Researcher: The target is a 1,4-dihydroxy-2-naphthoyl-CoA hydrolase from Planctomycetaceae, and the binder is an 88-residue minibinder.

Target sequence: MSDKISTYVHRRQVQFSETDMAGIVHFAQFYRYMEEAEHAFLRSVGLSVMMHNADGSILGWPRVRCQCGFKAPAFFEDQLDIEVRVQRIGVKSLTLDFIVTRDDGPEANGGRPTLIAEGSMKTVACTFTPDRKMTSVPVPEAFLSRVEEAGE

Starting binder: SIFEEYGFTPIEDEGYDEAYEKESEEQDALAIILAYKNEDGDWIYASDILYKNEDGEYAPLFPPSMFVNLAGFTAEMVLDLVLAGLND

Here is the predicted structure of the unmutated complex.
């Protein structure tokens, strides 16, 4: 049985500052929700999107692709679940998929969550030296030992 | 350009000063790099990676899509980053 995880659910409530005058979440906020969920996923296994190496360099994960498809509006005070799934672990890259749903309570939608948005992000493992040089690197063992692809 | 030296092909894009693409047949993927020169004369880059859809055409997974902003990255960093992503 693997100790590695492949999914994580980040729960958050929509704040007023994230909405327009009609109480609808602006589309750009979903990219922030995905990043928030990514950070929470990594924290859940003792990792971070920014990690300091012993030689003074920093491991980071610049993005090369980030997409979000919008399915339904989300409103002020909605309870959102953002599911993060490890879609692919490449030699130097990590692809995460995101599914954003709203909990409407047991009396709505037959008790089923409403699909709000879907997203995908591809990031590349990179080291940054103190003199600001960046080089792409293989996914570190610290990640490979703790996360795995979710499968189909 | 450095992108052409590494196999990118220049393409036309009405919204940018320069644009480049490179295909990975192995991954069925197409990388796109967009570039424009800002008011201070600095190059600003953006990227995307597209995959083949059911019709065999390169398209985003979730239209409409947006390019990743790589402002502050040098051309060499953009090249390294995008090639790593394209080849995975």
């Amino acid at each position: 049985m693997s100790d590695k995880i492949s999914t994580y659910v980040h729960r958050r409530q929509v704040q007023f500052s994230e909405t327009d005058m009609a109480g609808i979440v602006h589309f750009a906020q979903f990219y922030r929700y995905m990043e928030e969920a990514e950070h929470a996923f990594l924290r859940s296994v003792g990792l971070s999107v920014m990690m300091h190496n012993a030689d003074g360099s920093i491991l980071g994960w610049p993005r090369v692709r980030c997409q979000c498809g919008f399915k339904a509006p989300a409103f002020f005070e909605d309870q959102l679940d953002i599911e993060v799934r490890v879609q692919r672990i490449g030699v130097k890259s990590l692809t995460l998929d995101f599914i954003v749903t709203r909990d409407d309570g047991p009396e709505a939608n037959g008790g089923r969550p409403t699909l709000i948005a879907e997203g995908s992000m591809k990031t590349v493992a990179c080291t940054f030296t103190p003199d600001r040089k960046m080089t792409s690197v293989p996914v570190p063992e610290a990640f490979l030992s703790r996360v795995e692809e979710a499968g189909e | 350009s450095i992108f052409e030296e590494y196999g990118f092909t220049p393409i036309e894009d009405e919204g940018y000063d320069e644009a480049y693409e490179k295909e990975s047949e192995e991954q069925d993927a197409l990388a796109i790099i967009l570039a424009y020169k800002n008011e201070d004369g600095d190059w600003i880059y953006a990227s995307d990676i597209l995959y083949k859809n059911e019709d065999g055409e390169y398209a985003p997974l979730f239209p409409p899509s947006m390019f990743v902003n790589l402002a502050g990255f040098t051309a060499e960093m953009v090249l390294d980053l995008v090639l790593a992503g394209l080849n995975d």

Where is the site?

Modeller: Mostly on target strands, around V64–G69, E118–V124 and M134–S136, plus the R88–S93 turn. Every structure and outcome here is computed, not measured.

Researcher: Take the binder mutations F62M/D88E. Loop residue F62 lies against target Q67–G69, E118 and G119; terminal D88 hydrogen-bonds to the target's R88–S93 turn. Is this variant a weaker or stronger partner?

Modeller: Weaker, the predictions say. E88 keeps those bonds, but M62 loses its packing against target Q67–G69. A flat ring may cover that glycine-rich surface better, though either mutation could be responsible.

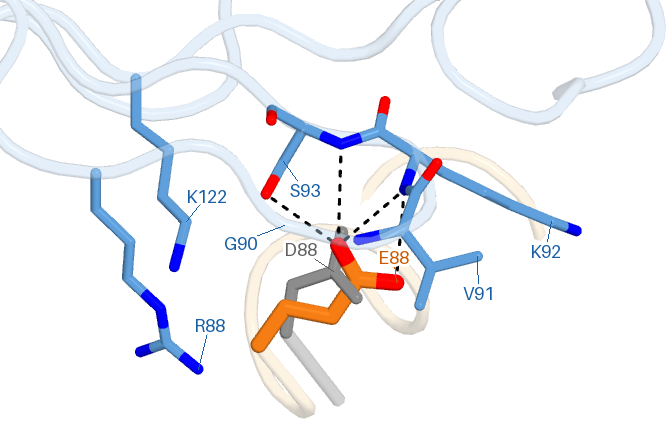
D88E beside target R88, G90–S93 and K122; close-ups show old side chains gray, new ones orange and target residues blue. The close-ups each come from a single predicted structure, whose polar contacts are dashed; the description keeps to bonds found in a majority of the models.

Researcher: Next, Q27W/D80H/D88S. Loop residue Q27 hydrogen-bonds to target R88, helical D80 to target S136, and D88 to the turn. True or false: predicted binding changes very little.

Modeller: False; it deteriorates. H80 and S88 keep their hydrogen bonds, but W27 merely leans on target R88, and S88 stops packing into the turn. Removing two acidic side chains may also hurt at this rather basic site.

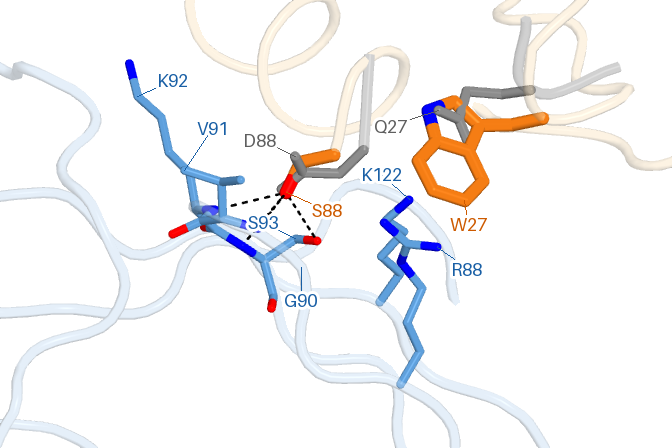
D88S and Q27W with target R88, G90–S93 and K122.

Researcher: M66V/D80N/L81Q alters M66, against target Y31; D80, bonded to target S136; and helical L81, against target P62, V64 and V124. Is it worse than the running best?

Modeller: Yes, it's predicted to be worse. V66 still meets target Y31, but N80 loses the bond to the S136 backbone. Q81 puts a polar amide on a hydrophobic patch, probably a poor match.

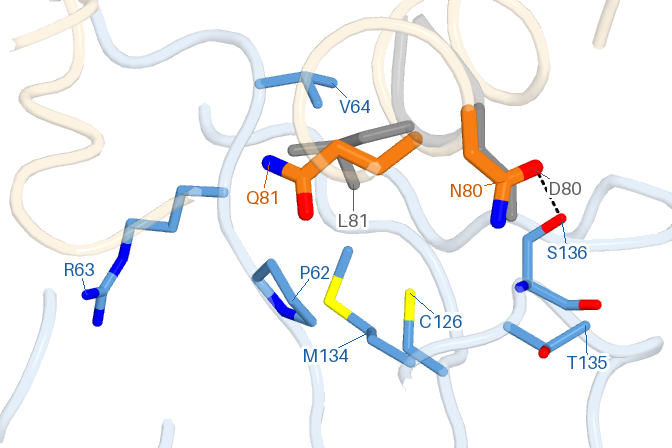
L81Q and D80N with target P62–V64, C126 and M134–S136.

Researcher: F62 covers target Q67–G69, loop residue V68 rests on target R63–R65, and helical G85 bonds through its backbone to target K122. Does F62Y/V68I/G85Y help or hurt?

Modeller: It hurts predicted binding badly, leaving no reliable docking. All three residues grow, and glycine to tyrosine seems likeliest to crowd the interface.

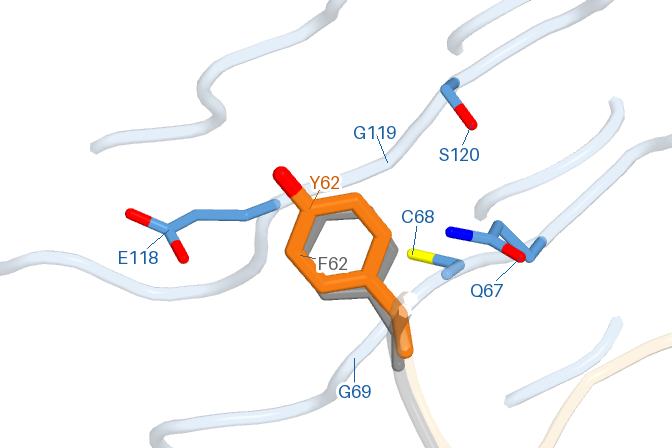
F62Y near target Q67–G69 and E118–S120.

Researcher: F62L/L81D replaces the ring on target Q67–G69 and the leucine on target P62, V64 and V124. Your verdict: tighter, looser or the same?

Modeller: Far looser in the prediction, with no trustworthy placement. Burying a charge on that hydrophobic patch is probably costly, and losing the ring may add to it.

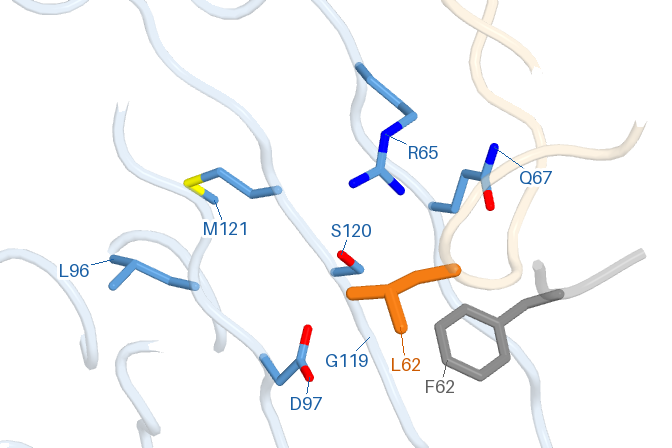
F62L, laid onto the earlier pose, with target R65, Q67, L96, D97 and G119–M121.

Researcher: Loop residue L61 and G85 make backbone bonds to target Q67 and K122 respectively, and D88 holds the turn. After L61W/G85D/D88P, does the binder bind more or less avidly?

Modeller: Much less avidly, by prediction; the complex is uncertain. Proline has neither a carboxylate nor an amide hydrogen to offer the turn, and aspartate may not fit at 85.

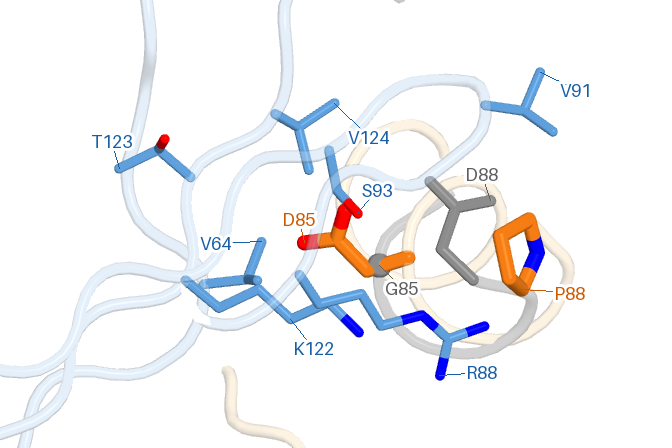
D88P and G85D, laid onto the earlier pose, with target V64, R88, V91, S93 and K122–V124.

Researcher: L61Q/M77Y/L81A changes L61, bonded to target Q67; helical M77, against target M134; and L81, on the hydrophobic patch. Weaker or stronger?

Modeller: Apparently neither, as modelled. A81 only grazes the patch, but Q61 adds a hydrogen bond to target R65, and Y77 spans target K133 and M134. Those gains may offset the loss.

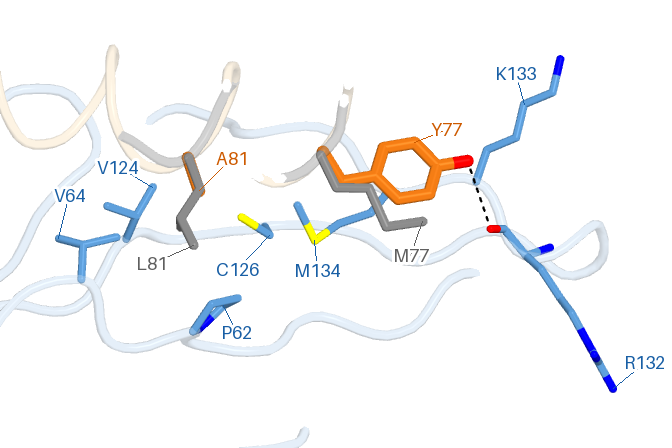
L81A and M77Y with target P62, V64, V124, C126 and R132–M134.

Researcher: Now D48E/M77V/D80M. Strand residue D48 skims target V64, R65 and Q67, M77 meets target M134, and D80 bonds to target S136. True or false: little changes.

Modeller: False; predicted binding deteriorates sharply, with no dependable arrangement. Methionine is a poor substitute for aspartate as a hydrogen-bond acceptor, and the shorter, branched valine may suit the helix less.

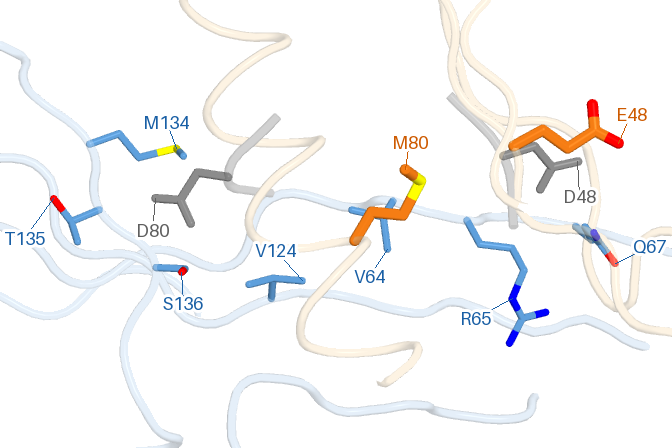
D80M and D48E, laid onto the earlier pose, with target V64, R65, Q67, V124 and M134–S136.

Researcher: In P60L/L81A, loop residue P60 just brushes target Q67, while L81 fills the hydrophobic patch. Is this one worse?

Modeller: Yes, worse as computed. L60 adds no real contact, and A81 again falls short of the patch. Binder D48 gains a bond to target Q67, but that seems too little compensation.

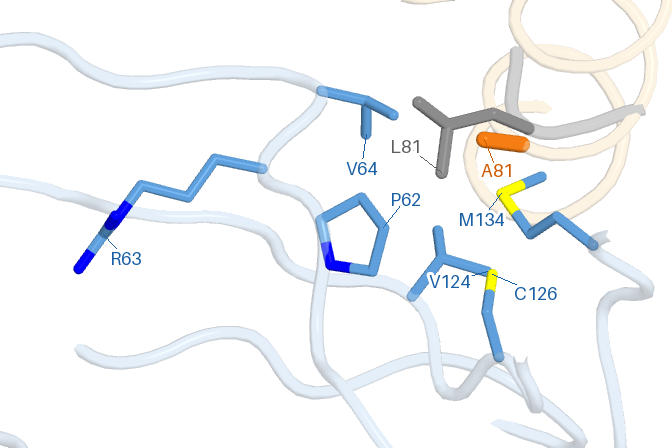
L81A with target P62–V64, V124, C126 and M134.

Researcher: F62 lies across target Q67–G69, E118 and G119, while its loop neighbour P63 has no lasting contact. Does F62Y/P63D help or hurt?

Modeller: It's predicted to help, and becomes the running best. Y62 keeps the ring's contacts, D63 grazes target G69, and binder P64 now meets target F70. The loop may sit better, though neither mutation can be credited alone. Tyrosine at 62 probably wasn't what undid F62Y/V68I/G85Y.

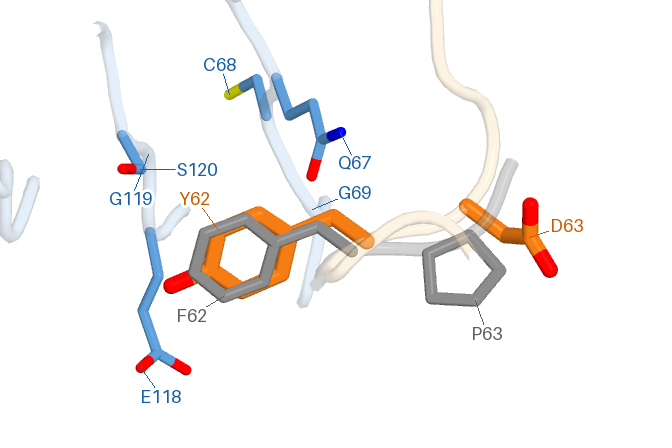
F62Y and P63D with target Q67–G69 and E118–S120.

Researcher: On that background, D48Y/D88E. D48 lightly contacts the target's V64–Q67 strand, and D88 grips the turn. Tighter, looser or the same?

Modeller: Looser, in the model. E88 retains its bonds and Y48 hardly engages. Binder S47 and L61 lose their bonds to the strand while other contacts form, suggesting a less favourable seating. Both D88E variants fall behind, but neither isolates it.

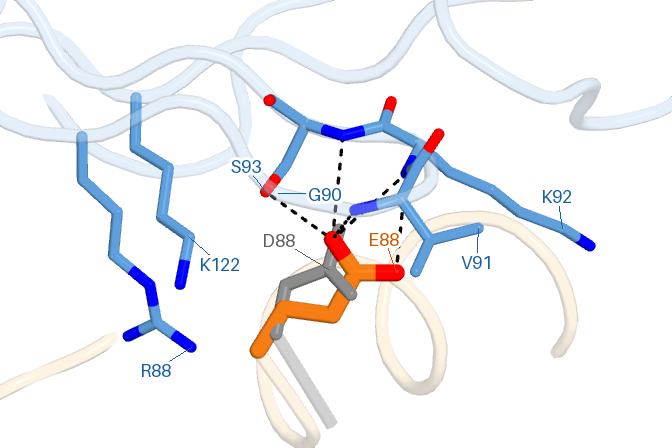
D88E with target R88, G90–S93 and K122.

Researcher: Strand residue I49 rests on target V64 and R65, and Y62 covers target Q67–G69. After I49E/Y62F, is binding more or less avid?

Modeller: Less avid, the prediction suggests. E49 forms a salt bridge with target K122 but leaves V64, and binder Y51 loses its own bond to that lysine. F62 loses the backbone bond to target Q67. The salt bridge seems not to repay those losses.

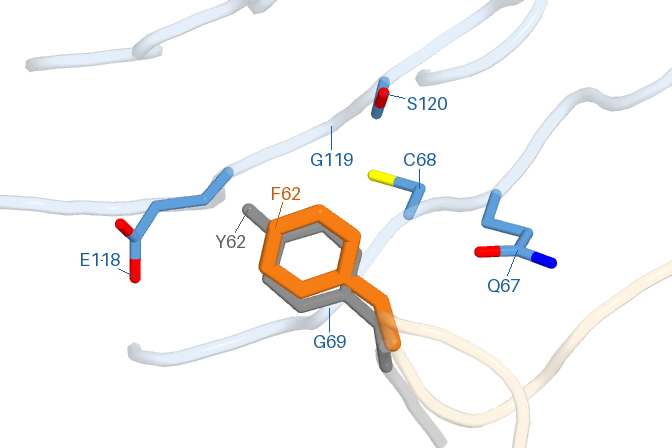
Y62F with target Q67–G69 and E118–S120.

Researcher: Loop residues P60 and L70 only skim target Q67 and R63, respectively. Is P60G/L70V a weaker or stronger partner?

Modeller: Apparently neither; predicted binding is similar. Both light contacts vanish and some strand bonds rearrange, so these side chains probably contribute little. The running best stays.

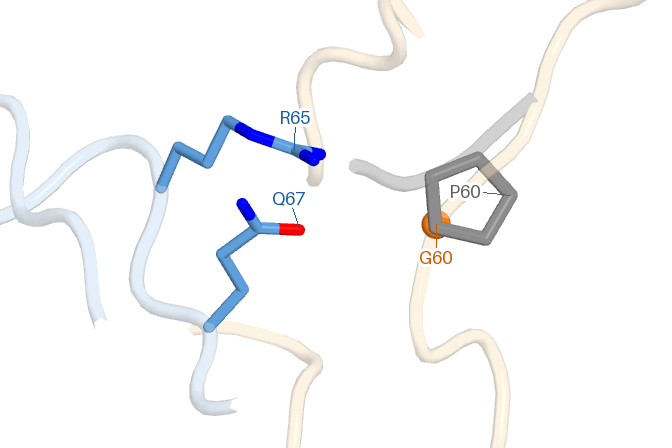
P60G with target R65 and Q67.

Researcher: In I49S/M77F, I49 starts against target V64 and R65, and M77 against target K133 and M134. True or false: binding hardly changes.

Modeller: False; modelled binding deteriorates. F77 reaches target C126, F128 and T135, but binder F73 loses target P62. Like E49, S49 leaves target V64, and binder Y51 again loses target K122. Position 49 may need hydrophobic bulk.

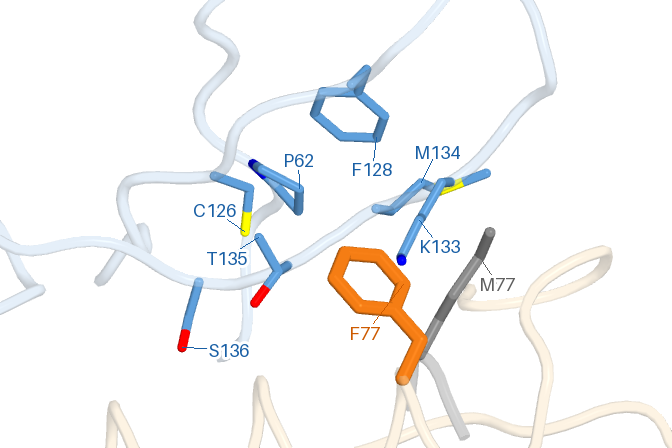
M77F with target P62, C126, F128 and K133–S136.

Researcher: V68Q/D80S/D88N alters V68, on target R63–C66; D80, bonded to target S136; and D88, in the turn. Is it worse than the running best?

Modeller: Yes, predicted to be far worse. Q68 retains only target R63, while S80 and N88 lose their hydrogen bonds. Loosening the middle and both acidic anchors together probably explains the drop.

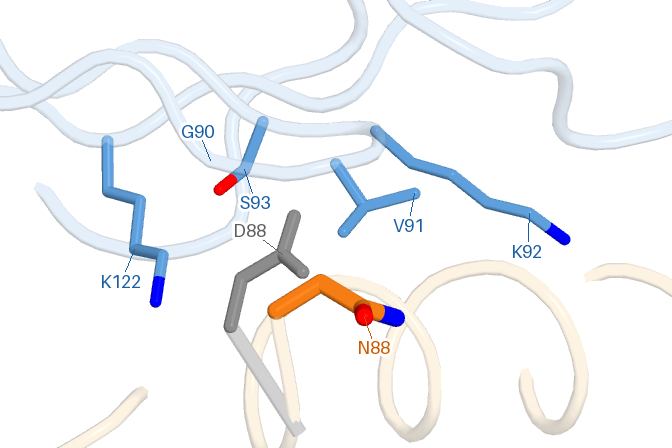
D88N with target G90–S93 and K122.

Researcher: Q27 bonds to target R88, I49 lies on target V64 and R65, and D80 bonds to target S136. Does Q27W/I49H/D80S help or hurt?

Modeller: It hurts greatly in the prediction, which finds no convincing complex. Histidine may be too polar at 49, and serine too short at 80.

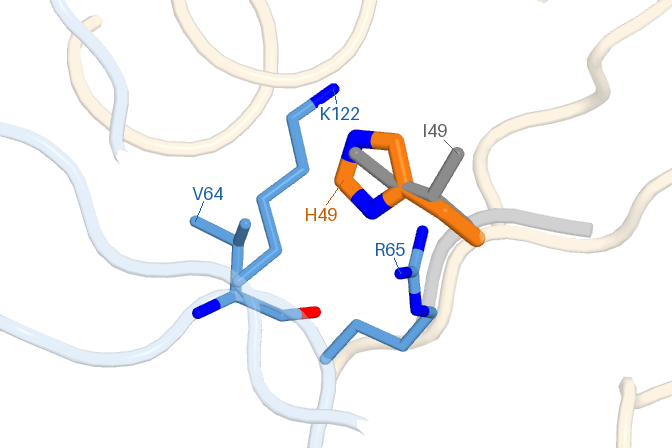
I49H with target V64, R65 and K122.

Researcher: Next, Q27E/D48E/L61F. Q27 bonds to target R88, D48 skims the target's V64–Q67 strand, and L61's backbone bonds to target Q67. Your verdict?

Modeller: Looser, as predicted. E27 makes a salt bridge with target R88, E48 stays marginal and F61 keeps its bond. Binder S47 loses its bond to target V64, but a comparable variant lost that too, so the contacts don't explain this result.

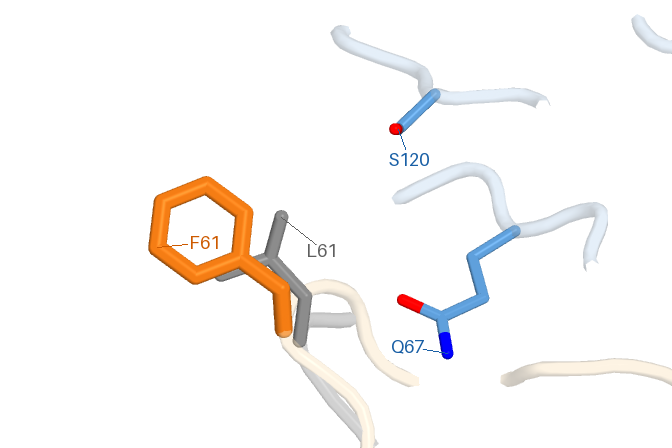
L61F with target Q67 and S120.

Researcher: Loop residue S65 now just brushes target Q67, and G85 offers only its backbone to target K122. After S65E/G85A, more or less avid?

Modeller: More avid, by prediction, and both mutations carry forward. A85 keeps the bond and nestles against target V64 and K122, perhaps filling a space too small for tyrosine or aspartate. E65 stays peripheral, though it can't be discounted. Binder D48, I49 and Y62 also gain bonds to target Q67, R65 and E118, respectively.

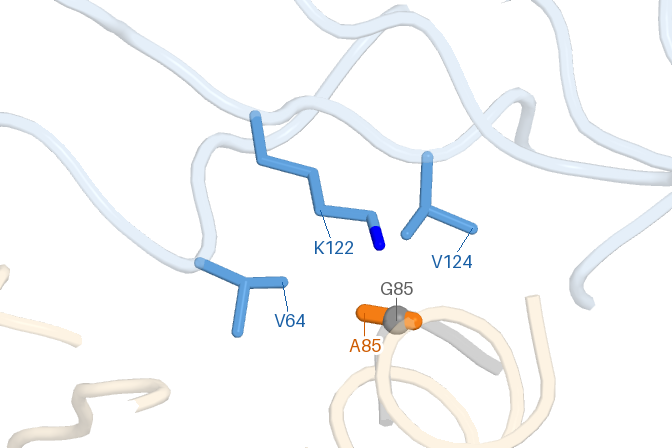
G85A with target V64, K122 and V124.

Researcher: Then S47V/I49L/N69E. Strand residue S47 bonds to the target's V64 backbone, I49 touches target V64 and bonds to R65, and loop residue N69 has no steady partner. Weaker or stronger?

Modeller: Stronger, the model indicates, so all three are kept. V47 trades the hydrogen bond for hydrophobic contact with target V64. L49 keeps its backbone bond and lies along target K122, while E69 makes no steady contact. Better nonpolar packing is a plausible cause.

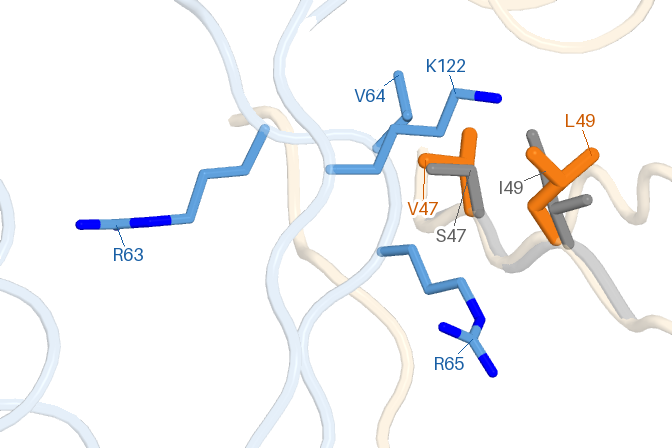
I49L and S47V with target R63–R65 and K122.

Researcher: Which design is best overall?

Modeller: That one, S47V/I49L/F62Y/P63D/S65E/N69E/G85A. It has a confidently modelled interface and is predicted to bind far better than the start.

Final binder: SIFEEYGFTPIEDEGYDEAYEKESEEQDALAIILAYKNEDGDWIYAVDLLYKNEDGEYAPLYDPEMFVELAGFTAEMVLDLVLAALND

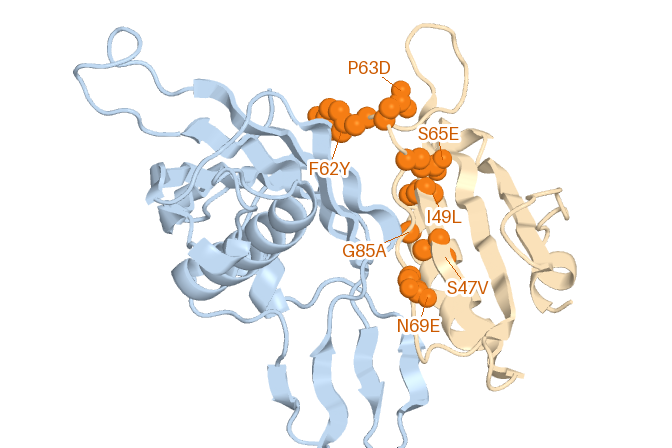
The final complex, target pale blue and binder pale orange, with side chains changed from the start as orange spheres.

Researcher: What does this target want from a binder?

Modeller: The predictions favour a hydrophobic centre with polar anchors. Binder V47, V68, L81 and a small A85 surround target V64, with F73 and M77 against target M134. Position 49 suits leucine or isoleucine, beside Y51's bond to target K122. Position 62 suits an aromatic ring over target Q67–G69, with tyrosine able to bond to E118. Aspartates at 80 and 88 hold target S136 and the R88–S93 turn, and Q27 bonds to target R88.

They argue against polar residues at 49 or 81, anything large at 85, and replacing either anchoring aspartate. A new salt bridge is no guarantee of improvement. Since every variant combines mutations, these single-position preferences remain inferences.